The target was 4-hydroxy-4-methyl-2-oxoglutarate aldolase.

Target sequence: MVKTADLCDDYADELTLCRMELKSFGGKKQFEGPISTVKVFEDNVLVKESLKTIPEGHVLVVDGGGSKNCALVGDLLGAIAEERKIAGIIVNGCVRDTAELATQNIGVLALGSNPFKSIKKGEGERDIPVNFGDAAFVPGHYVYADEDGVVVAEQKL

Starting nanobody, numbered sequentially along the chain: QVKLEESGGGLVQAGGSLRLSCAASGSTDSLFSTGWFRQAPGKEREFVADIIRSTGTTYYADSVKGRFTIYRDNYKNTVYLQMNSLKPEDTAVYYCNAWDVRTDNDYWGQGTQVTVSS

This is the structural model for those sequences.
Amino acid sequence: MVKTADLCDDYADELTLCRMELKSFGGKKQFEGPISTVKVFEDNVLVKESLKTIPEGHVLVVDGGGSKNCALVGDLLGAIAEERKIAGIIVNGCVRDTAELATQNIGVLALGSNPFKSIKKGEGERDIPVNFGDAAFVPGHYVYADEDGVVVAEQKL
Amino acid sequence: QVKLEESGGGLVQAGGSLRLSCAASGSTDSLFSTGWFRQAPGKEREFVADIIRSTGTTYYADSVKGRFTIYRDNYKNTVYLQMNSLKPEDTAVYYCNAWDVRTDNDYWGQGTQVTVSS
Repeated sequence: MVKTADLCDDYADELTLCRMELKSFGGKKQFEGPISTVKVFEDNVLVKESLKTIPEGHVLVVDGGGSKNCALVGDLLGAIAEERKIAGIIVNGCVRDTAELATQNIGVLALGSNPFKSIKKGEGERDIPVNFGDAAFVPGHYVYADEDGVVVAEQKL
Repeated sequence: QVKLEESGGGLVQAGGSLRLSCAASGSTDSLFSTGWFRQAPGKEREFVADIIRSTGTTYYADSVKGRFTIYRDNYKNTVYLQMNSLKPEDTAVYYCNAWDVRTDNDYWGQGTQVTVSS
């Protein structure tokens, strides 16, 4: 994968930086792919549904509204993503089972960890633009993530 | 426990149509979604289509969008996959999947063969 710093040197006008502080929990520090989205609030049912159903190689961007009250992704969802060869998961919210996530061959970025599980009502919406960190994550656009940050482009560069 | 019974597979010429059925029985009250995956020889199982039981919201793999339609019959506790404009690339064993959100269990049917001749 090309480093985000090098991408920014070459394509500054085509990239937007996600300005949210995100921590790496997955076994991959660097990942990229087409964007799939889901917007939820403290309810991870549609997050799992997304991981079961989005295309291989996609990055799932989970807008959890910034809530730190529970985890939206744990080791079971990480295992689904790894099995289905999802490139990564970016969570505007929290994760759990971080020891297990770190062993999985997938990128996972989140605000932090929280051992409490989410509710299971199935509310939220998939495949809409989501916005956080002064960046728009639009289905079908492209995201690059590494140790230096997360940048978004309208297409693979 | 949930039992899934698939039917409707078979042999069809390219351009033809088939309708698959998946009847769910048993403890179905907490099923969130029912859908279809398929596996061609030598390939990994892939997602085809899914329907949320409570809302009727549907999701499709890009490869079948516009050709396949998933829908439900609330009275028969059955989900259907209408497959139109079939291509040889659609040849696979099709598996029904139902996800029980309360127990976090995935249930799978035995599979039904779909063969599309060129």

All structures and effects on binding described here were computed, and none was tested by experiment.

## Candidate 1: F32V

The binder was changed by F32V, with no net effect on predicted binding. In CDR1, Phe32 had rested against Val45, Leu46 and Glu49 on a target helix. The smaller valine kept Val45 and met the target's Lys120 as the binder shifted. Binder Asp104 lost its salt bridge to target Lys48, while binder Asp50 formed one with target Lys52, which the binder's Phe37 and Phe47 also came to touch. These gains may have offset the losses. The starting design remained the parent, the best design so far and the base for the next edit.

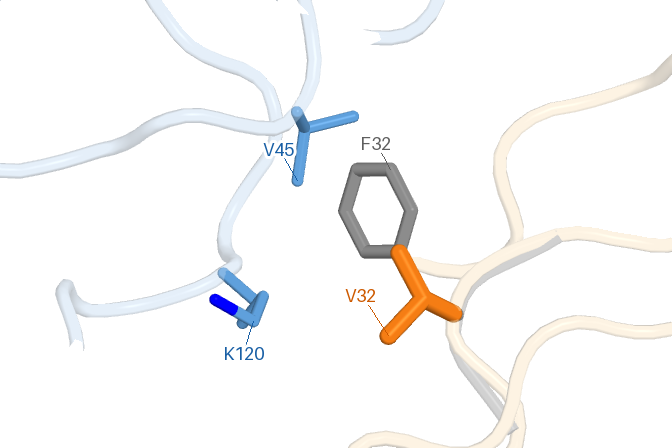
F32V near target Val45 and Lys120, with the old binder laid onto the new pose, the old side chain gray, the new one orange and target residues blue. These views use one predicted model apiece and draw its polar contacts as dashes; the text goes by what most predictions agree on, which may be fewer bonds.

## Candidate 2: Y59R

For Y59R, predicted affinity was sharply down. Tyr59, in CDR2, had lain against Arg126 in a target loop, and with arginine in its place the binder could not be positioned reliably. An aromatic ring can make a favorable partner for arginine's flat, charged tip, so losing the ring was a plausible cause. The edit was dropped.

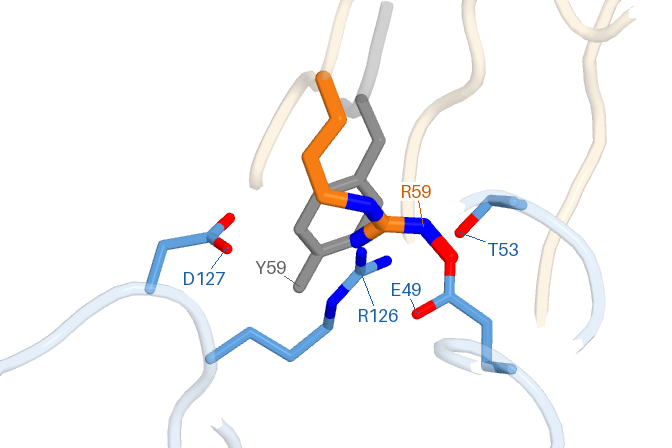
Y59R with target Glu49, Thr53, Arg126 and Asp127.

## Candidate 3: Y59L

In the model, Y59L appeared to leave the binder much worse at binding. The contact with target Arg126 again gave way to an uncertain placement. Leucine carries no charge, so repulsion could not explain both results, and a nonpolar side chain alone seemed unable to replace the ring. Tyrosine stayed.

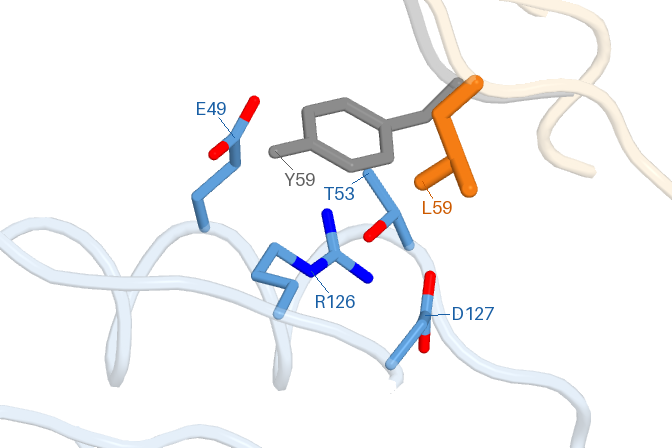
Y59L with target Glu49, Thr53, Arg126 and Asp127.

## Candidate 4: Y59S

In the Y59S variant, the modeled association was far weaker than in the parent. Serine retained a hydroxyl but only grazed target Arg126. Taken together, the replacements suggested that this position needed tyrosine's reach and broad aromatic face. The parent was unchanged.

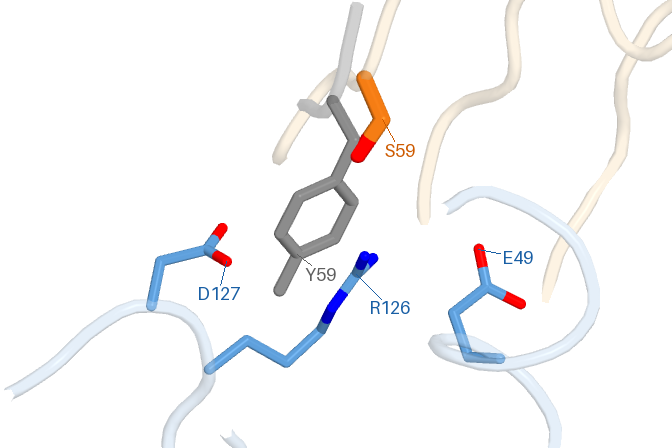
Y59S with target Glu49, Arg126 and Asp127.

## Candidate 5: D104Y

With D104Y, recognition of the target was expected to deteriorate severely. Asp104, in CDR3, had formed a salt bridge with Lys48 on the target helix, and the tyrosine variant had no dependable binding geometry. A large, rigid ring may have been hard to accommodate there, although the contacts did not establish a cause. The edit was set aside.

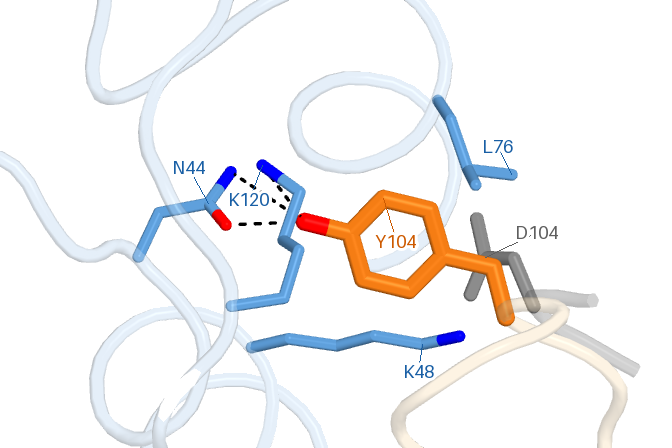
D104Y with target Asn44, Lys48, Leu76 and Lys120.

## Candidate 6: F32N

The edit F32N greatly impaired predicted binding. Where phenylalanine had covered target Val45, Leu46 and Glu49, asparagine merely brushed Val45, Lys121 and Gly122. The binder moved, bringing its Ile52 and Tyr59 against target Leu46 and letting its Ser54 hydrogen-bond to the backbone of target Lys121. Those additions apparently could not make up for a small polar group replacing the ring on a largely nonpolar patch. Phe32 was retained.

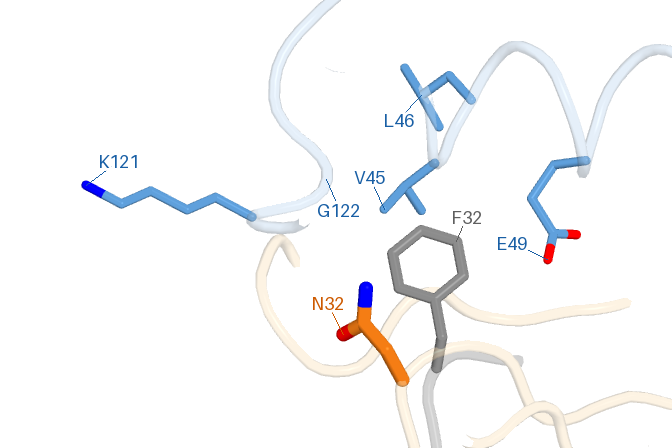
F32N with target Val45, Leu46, Glu49, Lys121 and Gly122.

## Candidate 7: S33D

Computed affinity went down with S33D. Ser33, in CDR1, had hydrogen-bonded to Glu49 on the target helix, whereas aspartate formed a salt bridge with target Lys52. A charged aspartate cannot donate a hydrogen bond as serine does, and it would tend to repel glutamate. The new bridge was probably a poor exchange for the original bond, and the edit was not kept.

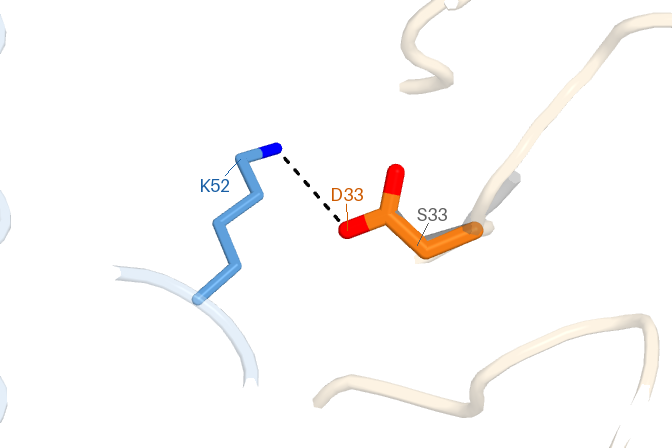
S33D and target Lys52, with the old binder laid onto the new pose.

## Candidate 8: D104Q

D104Q appeared to make the modeled binder better at binding. The salt bridge to target Lys48 disappeared, but Gln104 hydrogen-bonded to that lysine through its own backbone and leaned against Lys120 in a target loop. Binder Trp99 also gained a hydrogen bond to target Glu49.

A negative charge was therefore dispensable here, which made its loss an incomplete explanation for the tyrosine result. A slender, flexible glutamine may have let CDR3 settle more favorably. This candidate became the parent.

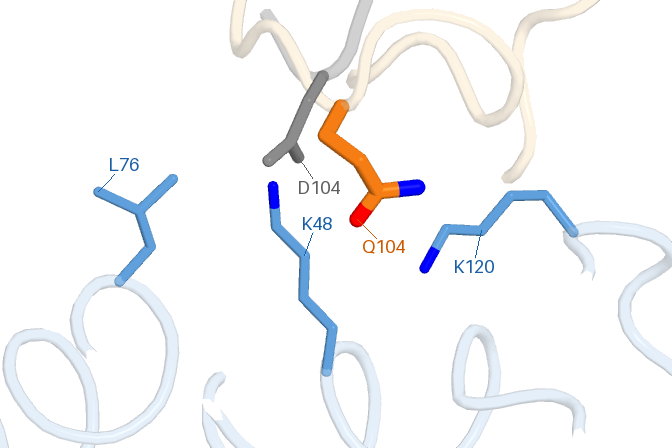
D104Q with target Lys48, Leu76 and Lys120.

## Candidate 9: F32V

When F32V was made alongside Gln104, the predicted association was far weaker than in the parent. Phenylalanine's contacts with target Val45, Leu46 and Glu49 gave way to a complex that could not be modeled with confidence. The same edit had been neutral earlier, when the binder shifted and found other contacts. That compensation may have been unavailable now, a reminder that tolerance of an edit can depend on the rest of the sequence. Phe32 stayed.

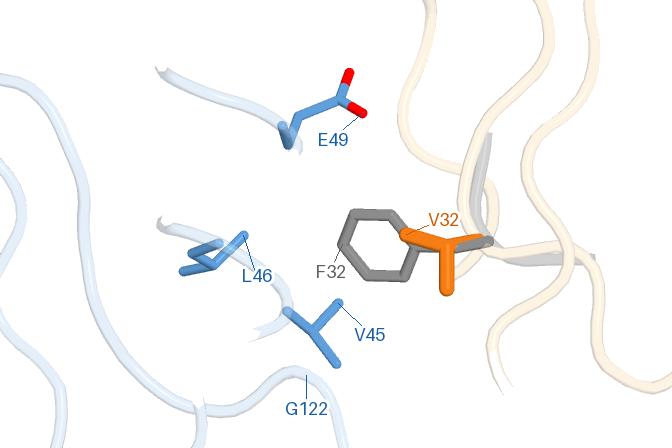
F32V with target Val45, Leu46, Glu49 and Gly122, the variant laid onto the earlier design's pose.

## Candidate 10: R102Y

With R102Y, recognition of the target was predicted to improve. Arg102, in CDR3, had made no lasting contact with the target, but tyrosine settled against its Lys120. Lysine has a long hydrocarbon stem and a positive tip, both of which can interact well with an aromatic ring. Removing a positive charge near that lysine may also have helped. The new parent carried D104Q and R102Y.

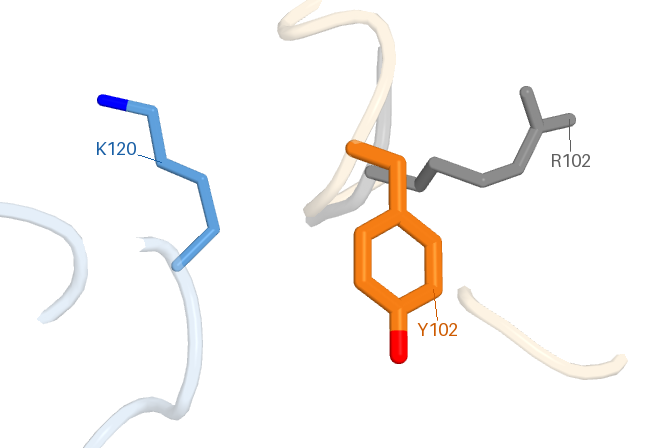
R102Y with target Lys120.

## Candidate 11: D106N

Changing the binder by D106N brought a large loss in predicted binding. Asp106, in CDR3, had formed salt bridges with target Lys48 and Lys52, a helical turn apart. With asparagine, the binder's position became uncertain. Because asparagine is nearly the same size and shape as aspartate, the missing charge was the likeliest explanation. The edit was discarded.

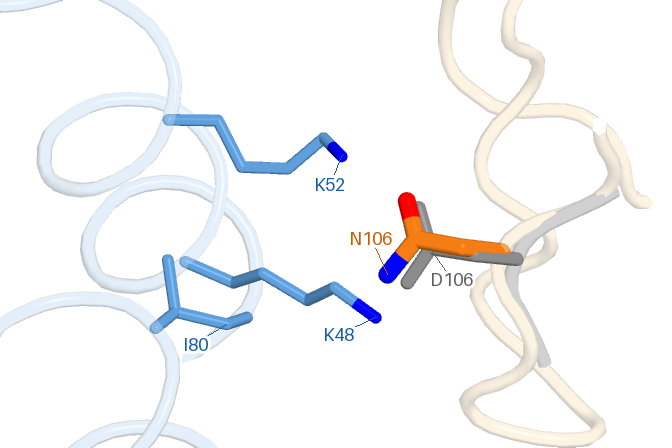
D106N with target Lys48, Lys52 and Ile80, the variant laid onto the earlier design's pose.

## Candidate 12: V101I

For V101I, the affinity estimate fell. In the parent, CDR3 residue Val101 touched target Val45 and Lys120. Isoleucine preserved these contacts and reached target Lys121, while binder Asp50 lost contact with target Thr53. Extra branched hydrocarbon may have nudged the binder without satisfying any polar group on the target loop, so touching more residues locally did not mean a better design. The parent kept valine.

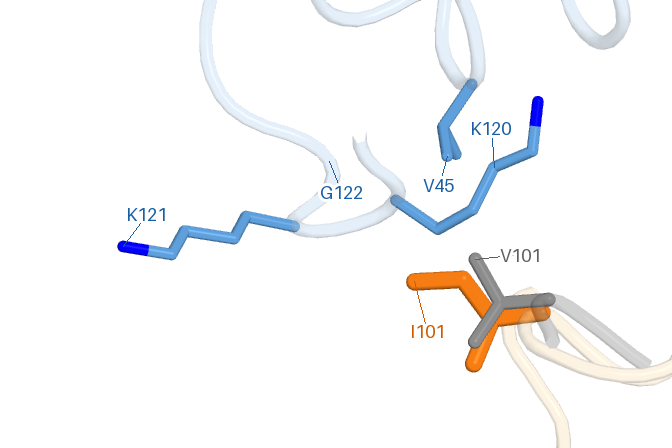
V101I with target Val45, Lys120, Lys121 and Gly122.

## Candidate 13: S33D

Tried in the current parent, S33D appeared to leave the binder far worse at binding in the model. Serine's hydrogen bond to target Glu49 was removed, and this time no reliable arrangement emerged. The penalty was larger than before, but both results were consistent with a need for a hydrogen-bond donor facing that glutamate. The edit was again left out.

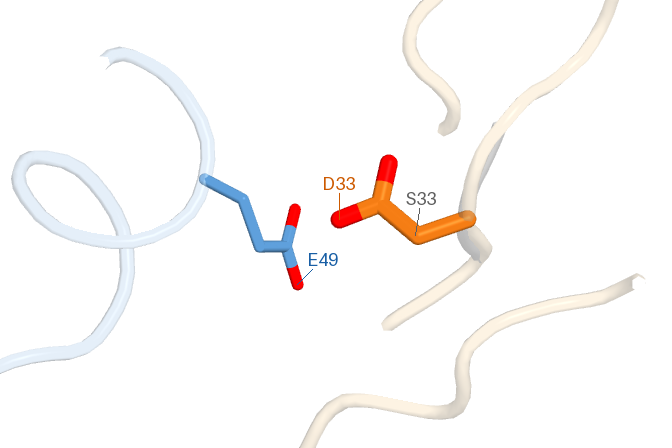
S33D and target Glu49, the variant laid onto the earlier design's pose.

## Candidate 14: S33V

In the S33V variant, computed binding was much weaker than in the parent. Valine offered no hydroxyl to target Glu49, and the binder lacked a well-defined placement. Since a neutral replacement also fared badly, charge repulsion could not be the whole story at this position. Serine's small size and hydrogen bond seemed to matter, and it was retained.

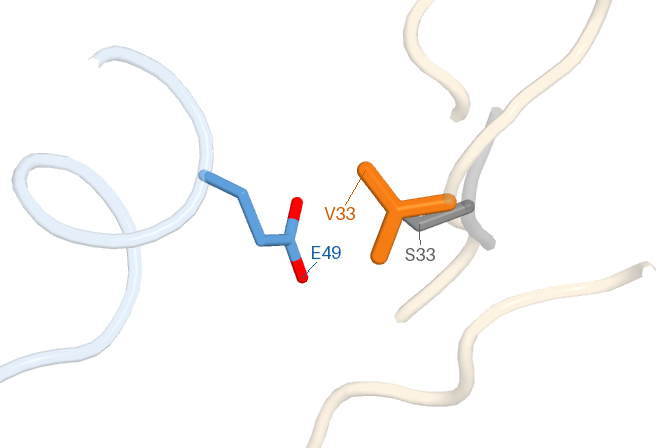
S33V and target Glu49, the variant laid onto the earlier design's pose.

## Candidate 15: D50E

With D50E, recognition was expected to worsen greatly. Asp50, in CDR2, touched target Thr53 and sat close to the like-charged target Glu49. The glutamate variant could not be placed on the target with any certainty. It preserved the charge while lengthening the side chain, which may have crowded the helix. The parent stood.

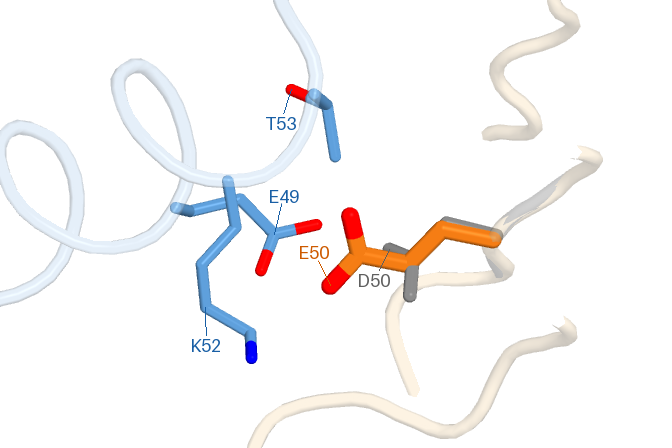
D50E with target Glu49, Lys52 and Thr53, the variant laid onto the earlier design's pose.

## Candidate 16: V101Q

The edit V101Q enhanced predicted binding. Glutamine preserved valine's contact with target Val45 and formed hydrogen bonds to the backbone of target Lys120 and Lys121. Its unbranched stem could lie along a nonpolar surface while its amide reached the loop's main chain. Isoleucine had reached the same loop without that bonding ability, which plausibly explained the difference. V101Q joined R102Y and D104Q in the parent.

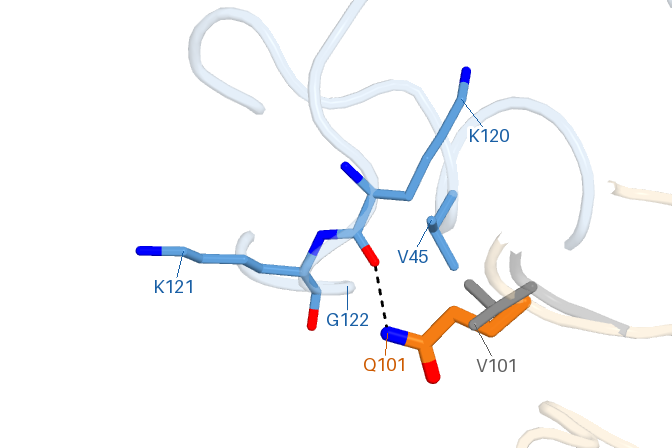
V101Q with target Val45, Lys120, Lys121 and Gly122.

## Candidate 17: D106A

Predicted affinity dropped steeply with D106A. Alanine could not replace aspartate's salt bridges to target Lys48 and Lys52, and the modeled complex was unreliable. Together with the asparagine result, this pointed to the negative charge as an anchor on the helix. Asp106 was kept.

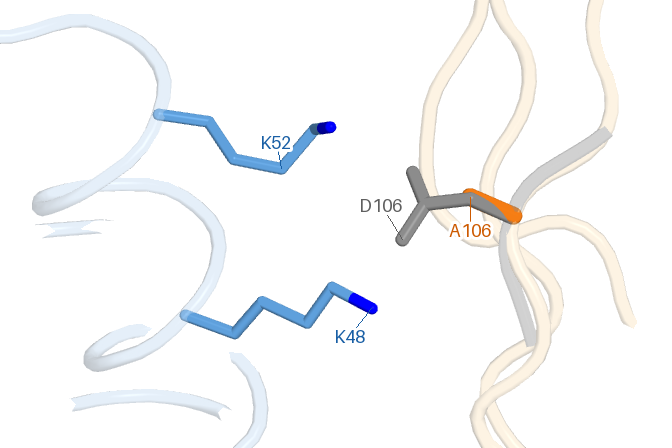
D106A with target Lys48 and Lys52, the variant laid onto the earlier design's pose.

## Candidate 18: D50R

In the model, D50R appeared to make the binder a much poorer partner. Reversing the charge might have relieved aspartate's repulsion with target Glu49, but no trustworthy binding mode was found. Both glutamate and arginine are longer than aspartate, so limited room beside target Thr53 was an explanation that fitted either charge. The edit was not carried forward.

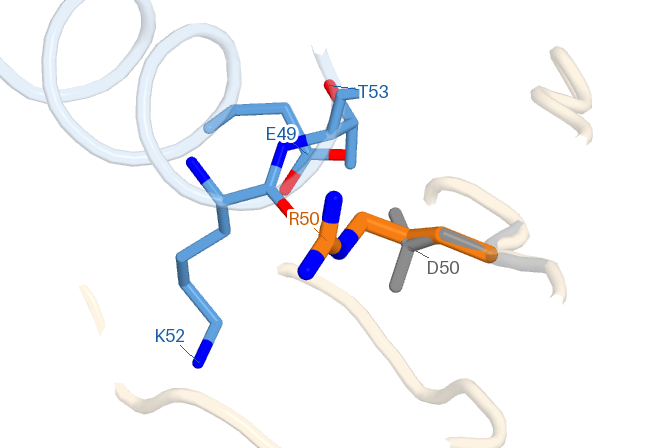
D50R with target Glu49, Lys52 and Thr53, the variant laid onto the earlier design's pose.

## The overall design and the target's preferences

The best design was candidate 16, carrying V101Q, R102Y and D104Q, all in CDR3. It was predicted to bind far better than the starting nanobody, and its interface was modeled with confidence.

Final sequence: QVKLEESGGGLVQAGGSLRLSCAASGSTDSLFSTGWFRQAPGKEREFVADIIRSTGTTYYADSVKGRFTIYRDNYKNTVYLQMNSLKPEDTAVYYCNAWDQYTQNDYWGQGTQVTVSS

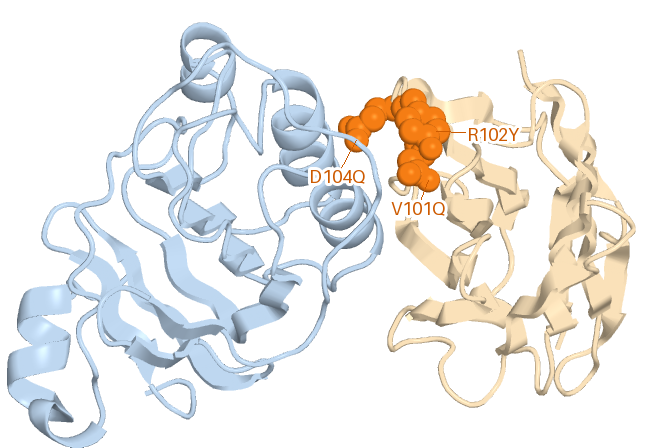
The whole final complex, with the target pale blue, the binder pale orange and side chains that differ from the start shown as orange spheres.

The predictions favored a binder that gripped the target helix from Val45 to Thr53 with closely matched side chains. Binder Phe32 supplied a large nonpolar surface for target Val45 and Leu46, Ser33 a small hydrogen-bond donor for target Glu49, and Asp106 a negative charge for target Lys48 and Lys52. The binder's aromatic Tyr59 covered target Thr53 and Arg126, while position 50 did best with its short aspartate despite the neighboring like charge.

Other contacts were never probed by an edit. Binder Trp99 lay across the helix, Asn97 hydrogen-bonded to target Lys52, and Phe47 and Ile52 touched target Thr53 and Glu49, respectively. The framework's Glu44 and Arg45 formed salt bridges with target Lys85 and Glu83.

The predicted gains came from engaging the target loop around Lys120 with uncharged side chains: glutamine at 101 for its backbone, tyrosine at 102 against the lysine, and glutamine at 104, which touched it too and in the final model also hydrogen-bonded to target Asn44. The predictions favored keeping that arrangement while avoiding smaller residues at 32, replacement of the hydroxyl at 33 or the ring at 59, longer side chains at 50, extra branched hydrocarbon at 101, a bulky ring at 104, and loss of the charge at 106.